The target was a glycosyltransferase family 2 protein from Klebsiella, possibly a single domain of it: MSVSIIIPVYNVSSYLEEAINSVLEQISKNDEIIIVNDGSTDDSGEKIDCLYSNHPNVIIIHTTNYGLGGARNNGLKHATKEFVYYFDSDDILSPGLIESFYGFVE

The starting binder was a nanobody, numbered sequentially along its chain: EVQLVESGGGLVQAGGSLRLSCAASGFIISDYFTTWYRQAPGKEREWVAAITVDDRTDYADSVKGRFTISRDNSKNTVYLQMNSLKPEDTAVYYCNVKPQYSVTLLRSYWGQGTQVTVSS

Backbone model:
């Protein structure tokens, strides 16, 4: 089982590190995170590049602002895994959520 | 039972044209975000064209102006019209559908692929 997790980002510089790290703590080596910076006007884009550009499971996409639906669509073009999950960058992923999805593959 | 079946691949001379089809059964293809990908030998799979549930299209820079994605809802089929083909377009082409709007984990679907070979 493998999951593409799409994370739209727009002006969430103060939240994004905690939010994205909560996802990174739960993914497997076969999962991918697709971060879509939807034309942020704060330092969100720079922060994403600084923190995650060298992570092997992370794909970073920078675009002009298209809104939430557009940002998700821009992420979907890069999603290659068996399943898709949309994650809001201003939330914290519940502990064990992704692991619970893998329980159905045993 | 859900299936995606690609067809229309083959051998073509550089500058030629092919039309690929992605026929869906077991679901309504227009409810999904549909992407054509390609994978050349020894390379990673890359997206080339996408069509949204509301008929917006987008293309990779390498194919823009040469490829056109379209959908025929009466045939439950998505097409990729490939014009002005180049040897670098040689690859296995895959059709993929993903749920476009969801708050839960949802399965995407892949076809088996169709080979396109462009000779110089």
């Amino acid at each position: 089982m493998s999951v593409s997790i799409i994370i739209p980002v727009y002006n969430v510089s103060s939240y994004l590190e905690e939010a994205i790290n909560s996802v990174l703590e739960q993914i497997s080596k076969n999962d991918e995170i697709i971060i879509v910076n939807d034309g942020s006007t704060d330092d969100s884009g720079e922060k994403i590049d600084c923190l995650y550009s060298n992570h092997p499971n992370v794909i970073i996409i920078h675009t002009t602002n298209y809104g939430l639906g557009g940002a998700r669509n821009n992420g979907l073009k890069h999603a290659t895994k068996e399943f898709v999950y949309y994650f809001d960058s201003d939330d914290i992923l519940s502990p064990g959520l992704i692991e619970s999805f893998y329980g159905f593959v045993e | 039972e859900v299936q995606l079946v690609e067809s229309g691949g083959g051998l073509v001379q550089a500058g030629g044209s092919l039309r690929l089809s992605c026929a869906a059964s077991g679901f309504i293809i227009s409810d999904y975000f549909t992407t054509w990908y390609r994978q050349a030998p020894g390379k990673e799979r890359e997206w080339v064209a996408a069509i949204t549930v509301d008929d917006r299209t987008d293309y990779a820079d390498s194919v823009k102006g040469r490829f056109t994605i379209s959908r025929d809802n009466s045939k439950n089929t998505v097409y990729l019209q490939m014009n002005s083909l180049k040897p670098e377009d040689t690859a296995v082409y895959y059709c993929n559908v993903k749920p476009q709007y969801s708050v839960t984990l949802l399965r995407s679907y892949w076809g088996q692929g169709t080979q396109v070979t462009v000779s110089s």

All structures and binding outcomes described here were computed by a structure prediction model, not measured.

Trial 1 introduced Y101→R in the binder's CDR3. The model could not place the starting design reliably on the target, so Y101 had no assignable partner. The swap was predicted to be neutral and was not retained. With a positive charge replacing the aromatic ring, the binding mode remained unresolved.

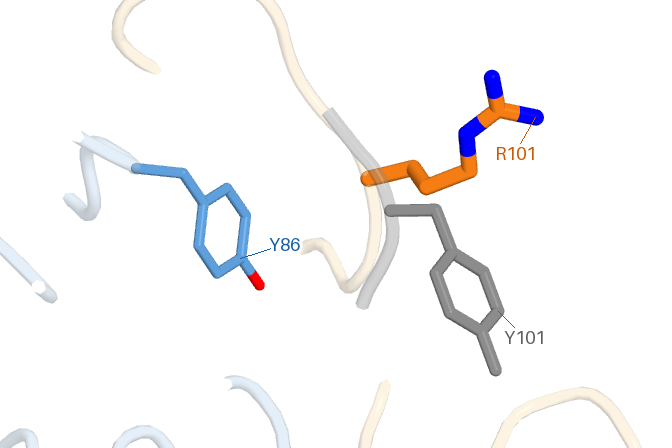
Y101→R near target Y86, with the old side chain in gray, the new one in orange and target residues in blue. Dashes in these pictures mark polar contacts in a single prediction; the description keeps to bonds found in a majority of the models.

Trial 2 applied A50→W + D58→Q to CDR2 of the starting design, where neither residue had known contacts. The variant was less likely to bind, by the model, and was discarded. Its placement was also uncertain, so no contact explained the decline, and the added bulk could not be separated from the lost charge.

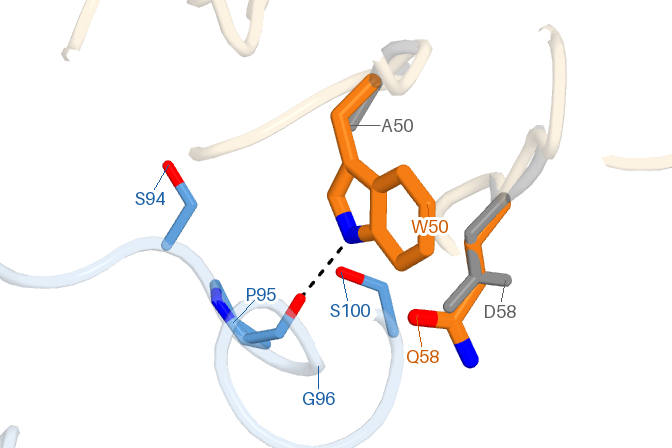
A50→W + D58→Q with target S94, P95, G96 and S100, the old binder superposed on the new pose.

Trial 3 made the CDR3 swap P99→E, again in the unplaced starting design. Predicted affinity increased greatly, and this became the best design so far. The nanobody now adopted a defined pose, although E99 itself made no consistent contact with the target. Proline restricts backbone geometry and lacks an amide hydrogen, so its removal may have let the following CDR3 residues pair as a strand with the target.

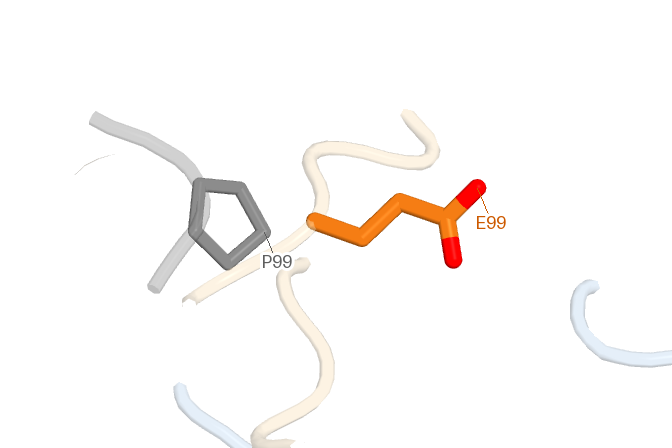
P99→E, with no target residue close enough to be drawn.

Trial 4 tested T104→G + L106→A in that part of CDR3. T104 had rested against target Y85 and Y86, and L106 against target V84 and Y86; their backbones were hydrogen-bonded to Y86 and V84, respectively. The pair was predicted to destabilize the complex and was dropped. G104 only grazed target residues 84 to 86, while A106 kept its backbone bond but lost its packing. Binder Q100 gained a hydrogen bond to target N73, but the salt bridge from binder R107 to target E82 disappeared. The strand probably needed side-chain packing as well as backbone pairing, though neither swap was tested alone.

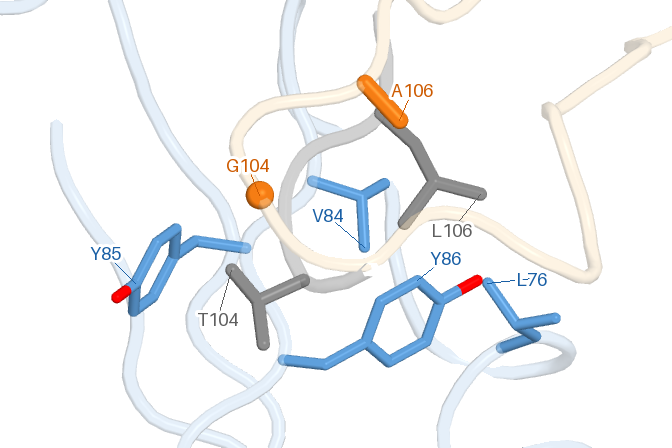
T104→G + L106→A with target L76, V84, Y85 and Y86.

In trial 5, L105→N replaced a CDR3 leucine that lay against target F83, F101 and F104. The model rated the swap strongly deleterious, and it was rejected. No reliable pose remained. Asparagine is close to leucine in size, but its polar amide was probably a poor match for a patch of phenylalanine rings.

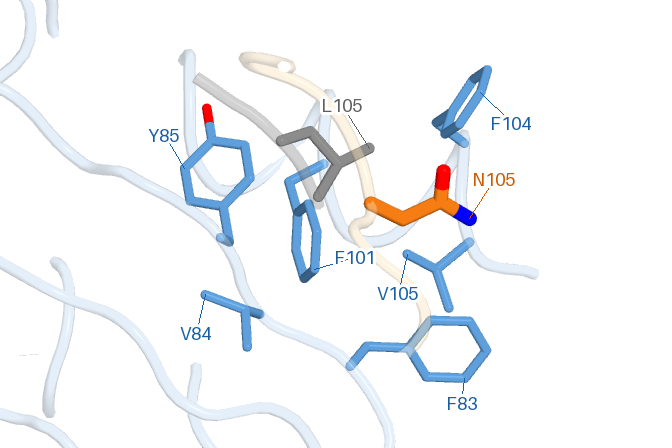
L105→N with target F83, V84, Y85, F101, F104 and V105.

Trial 6 examined T104→L, changing the threonine that contacted target Y85 and Y86 and bonded to the Y86 backbone. Predicted affinity decreased, so threonine was kept. L104 still leaned on Y85 but lost both the packing and the hydrogen bond with Y86. Together with the glycine variant, this suggested that the site favored a compact, β-branched residue, a type well suited to strands.

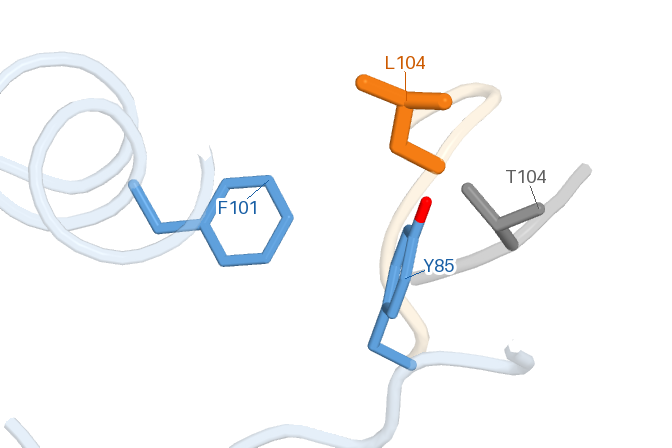
T104→L with target Y85 and F101, the old binder superposed on the new pose.

Trial 7 combined I29→L in CDR1 with R56→V in CDR2. Neither original residue touched the target consistently. The combination was predicted to be beneficial and joined P99→E in the best design so far. The new residues also lacked steady contacts, but binder A50 now met target K77, while binder Y101 lost contact with target V105. A small shift in the loops may have been responsible, but the contacts gave no clear explanation and neither swap could be credited individually.

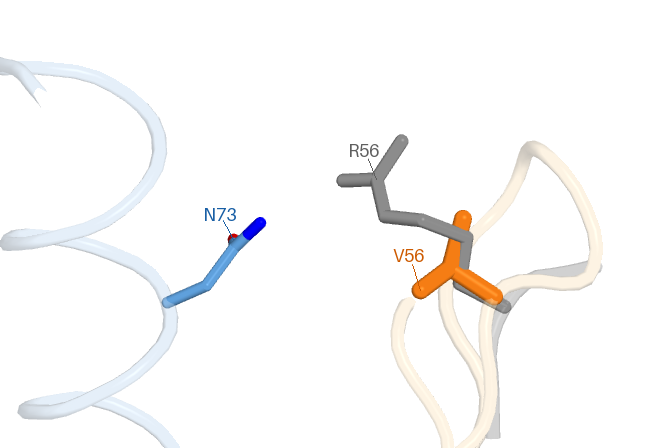
R56→V with target N73.

Trial 8 introduced S108→N in CDR3. The serine had hydrogen-bonded to the backbone of target K81, and had both packed against target E82 and paired with its backbone. This swap was predicted to stabilize the complex and was carried forward. N108 preserved those hydrogen bonds and added one to the backbone of target A79, although the packing on E82 was lost. Binder Y37 gave up its own bond to A79, and binder K98 its contact with target V84. The longer amide side chain plausibly bridged the exposed backbone of this target loop better than a hydroxyl could.

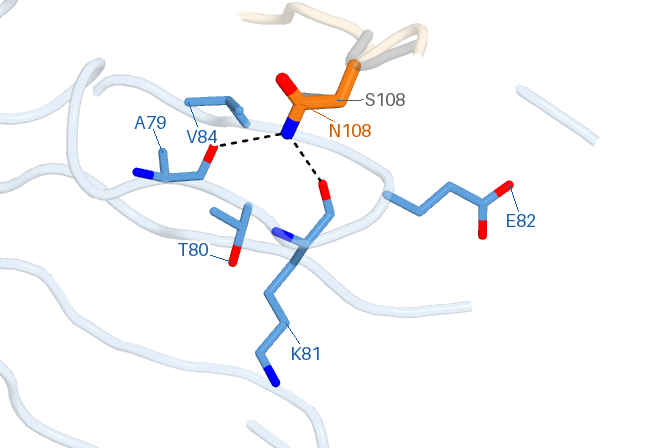
S108→N with target A79, T80, K81, E82 and V84.

Trial 9 paired F33→M in CDR1 with L105→I in CDR3. F33 had covered N73, L76 and K77 on a target helix, and L105 at this stage contacted target F83. The variant was far less likely to bind, by the model, and was set aside. M33 reached only L76, and binder K98 lost its hydrogen bond to target A79. I105 left F83 for target Y85, F101, F104 and V105, and binder Y101 and S102 also gained aromatic partners. These additions evidently did not compensate. Either the loss of a broad ring against the helix or the rearrangement of CDR3 could have caused the decline.

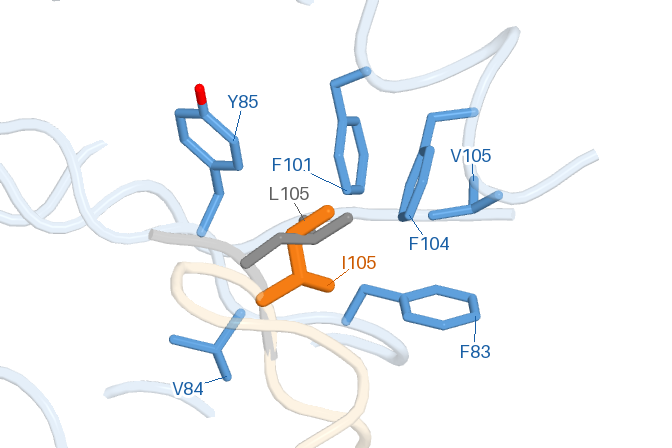
L105→I with target F83, V84, Y85, F101, F104 and V105.

Trial 10 made two conservative swaps, T52→S + S102→T. T52 in CDR2 had only brushed target N73, and S102 in CDR3 had no persistent partner. Predicted affinity was essentially unchanged, and the best design so far stood. S52 remained marginal, while T102 and binder Y101 met target F104, and binder L105 reached target Y85 and F101. Binder Y37, however, lost its hydrogen bond to target L76 and its packing on K77. Gains on the aromatic patch may have been offset by losses on the helix.

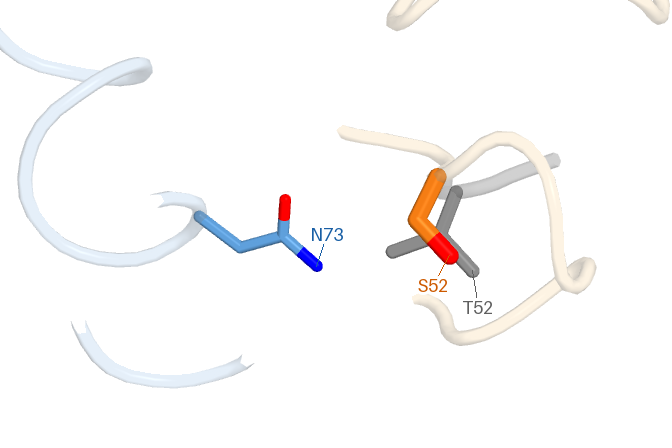
T52→S with target N73.

In trial 11, A50→S added a hydroxyl to the CDR2 alanine that sat against target K77. The swap was predicted to be deleterious and was not adopted. S50 made only faint contact with the lysine. Binder F33 also lost K77 and binder K98 lost its bond to target A79, although binder L105 gained target F101. A nonpolar methyl probably suited the hydrocarbon stem of the lysine better than a hydroxyl did.

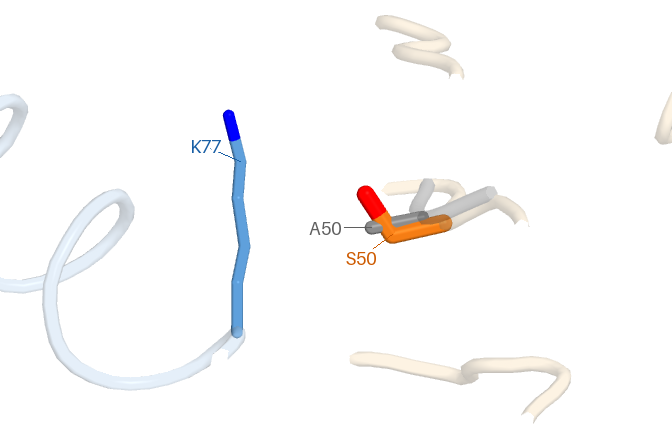
A50→S with target K77.

Trial 12 lengthened an acidic CDR2 side chain with D58→E. The aspartate had formed a salt bridge with target K77. The model predicted a less stable complex, so aspartate stayed. E58 maintained the bridge, but again binder K98 lost its bond to target A79 while binder L105 picked up target F101. Charge alone was apparently insufficient: the extra methylene may have displaced the binder slightly or made the side chain costlier to fix in place.

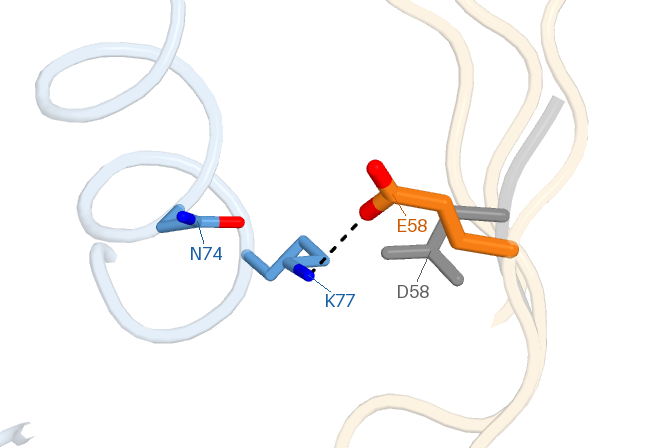
D58→E with target N74 and K77.

Trial 13 reversed a CDR3 charge with R107→D. The arginine had formed a salt bridge with target E82 and lain against target F83. Predicted affinity decreased sharply, and the swap was discarded. The model no longer settled on a pose. Aspartate would be expected to repel E82, and it is too short to reproduce the arginine's packing on the ring.

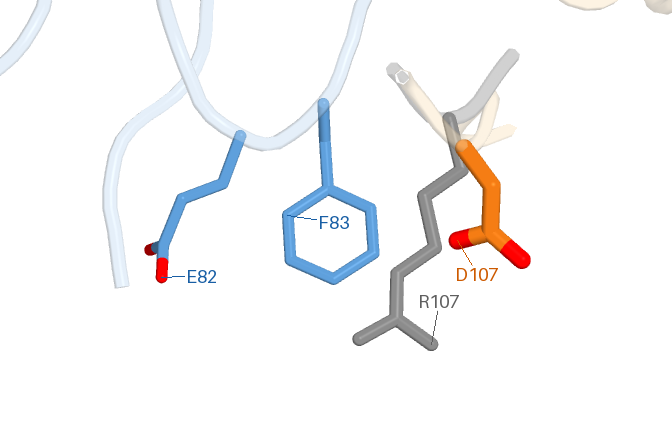
R107→D with target E82 and F83.

Trial 14 tested L105→E at the leucine in contact with target F83. This was predicted to destabilize the complex severely and was rejected. As with asparagine at this position, the binder could not be placed with confidence. Burying a carboxylate among aromatic rings would be costly, and both results pointed to a need for a nonpolar side chain.

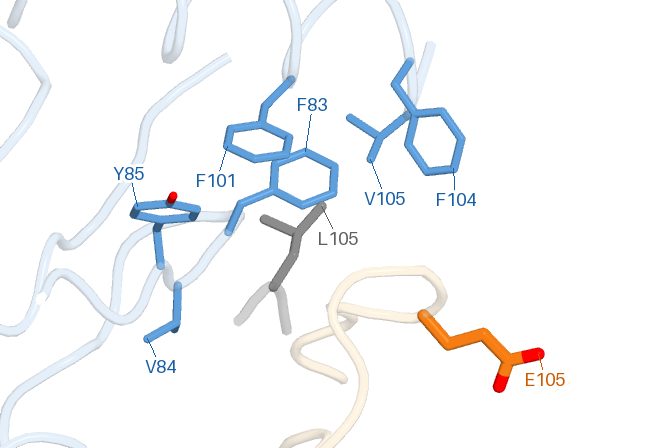
L105→E superposed on the earlier design's pose, with target F83, V84, Y85, F101, F104 and V105.

Trial 15 combined D58→F + N108→R. D58 had supplied the salt bridge to target K77, and N108 had hydrogen-bonded to the backbone of target A79, K81 and E82. By the model, binding became much less likely, and neither swap was kept. No dependable pose was found. Phenylalanine could not form the salt bridge, and arginine may have been too long for the loop site, but their contributions could not be separated.

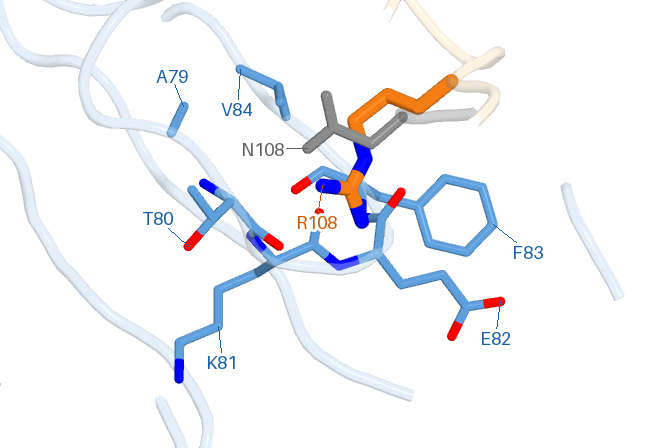
N108→R superposed on the earlier design's pose, with target A79, T80, K81, E82, F83 and V84.

Trial 16 applied K98→R + L106→I in CDR3. K98 had packed against target L76 and A79 and hydrogen-bonded to their backbones. L106 had paired with the backbone of target V84 and contacted V84 and Y86. The swaps were predicted to be highly deleterious and were dropped. The pose became uncertain even though charge and hydrophobicity were conserved. The broader guanidinium group, the branching of isoleucine near the backbone, or both may have disturbed a close fit.

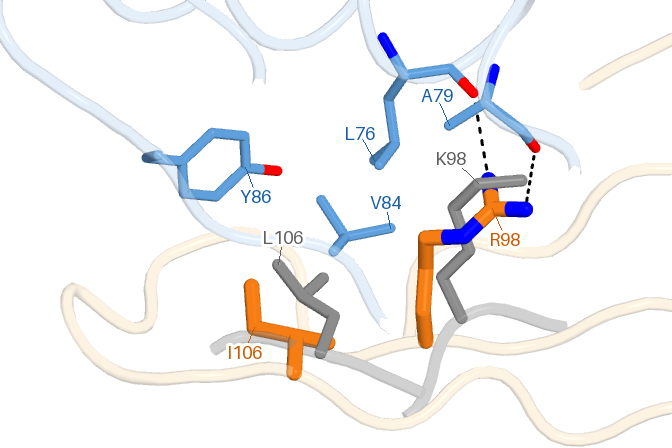
K98→R + L106→I with target L76, A79, V84 and Y86.

The best design overall was that of trial 8, which carried I29→L + R56→V + P99→E + S108→N. It had a confidently modelled interface and was predicted to be far more likely to bind than the starting nanobody.

Its sequence was: EVQLVESGGGLVQAGGSLRLSCAASGFILSDYFTTWYRQAPGKEREWVAAITVDDVTDYADSVKGRFTISRDNSKNTVYLQMNSLKPEDTAVYYCNVKEQYSVTLLRNYWGQGTQVTVSS

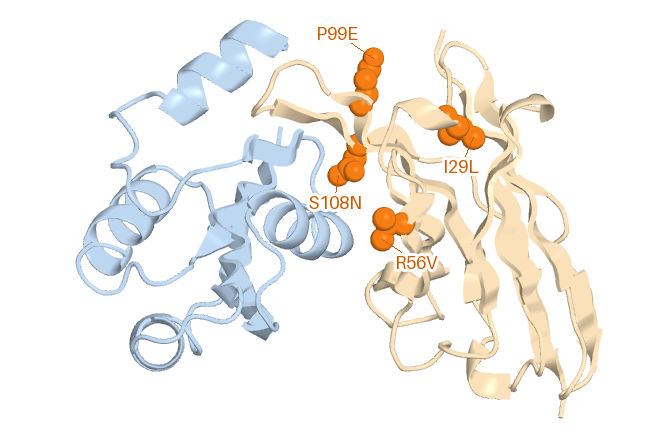
The final complex, with the target in pale blue, the binder in pale orange and the side chains that differ from the start as orange spheres.

Overall, the predictions favored a CDR3 that paired as a strand with target residues E82 to Y86. On the binder, this called for compact, β-branched T104 against the target tyrosines, nonpolar L105 against F83, L106 over V84 and Y86, and positively charged R107 opposite E82. The amide of binder N108 and the amine of K98 engaged target backbone between L76 and K81. Glutamate was favored over proline at binder position 99, probably for conformational reasons.

The other anchor was the target helix bearing K77. The model favored surrounding that lysine with the binder's aromatic F33, Y37 and W47, small nonpolar A50 and short acidic D58. Binder Y37 and W110 also covered target T80, and binder Y101 touched target V105.

The predictions disfavored polar or charged residues at binder position 105, an acid at 107, leucine at 104, serine at 50 and glutamate at 58. Paired swaps that trimmed positions 104 and 106, or altered 33 and 105, 58 and 108, or 98 and 106, also lowered predicted affinity. Extra contacts with the target's aromatic patch brought no predicted benefit when contacts with the helix and adjoining loop were lost.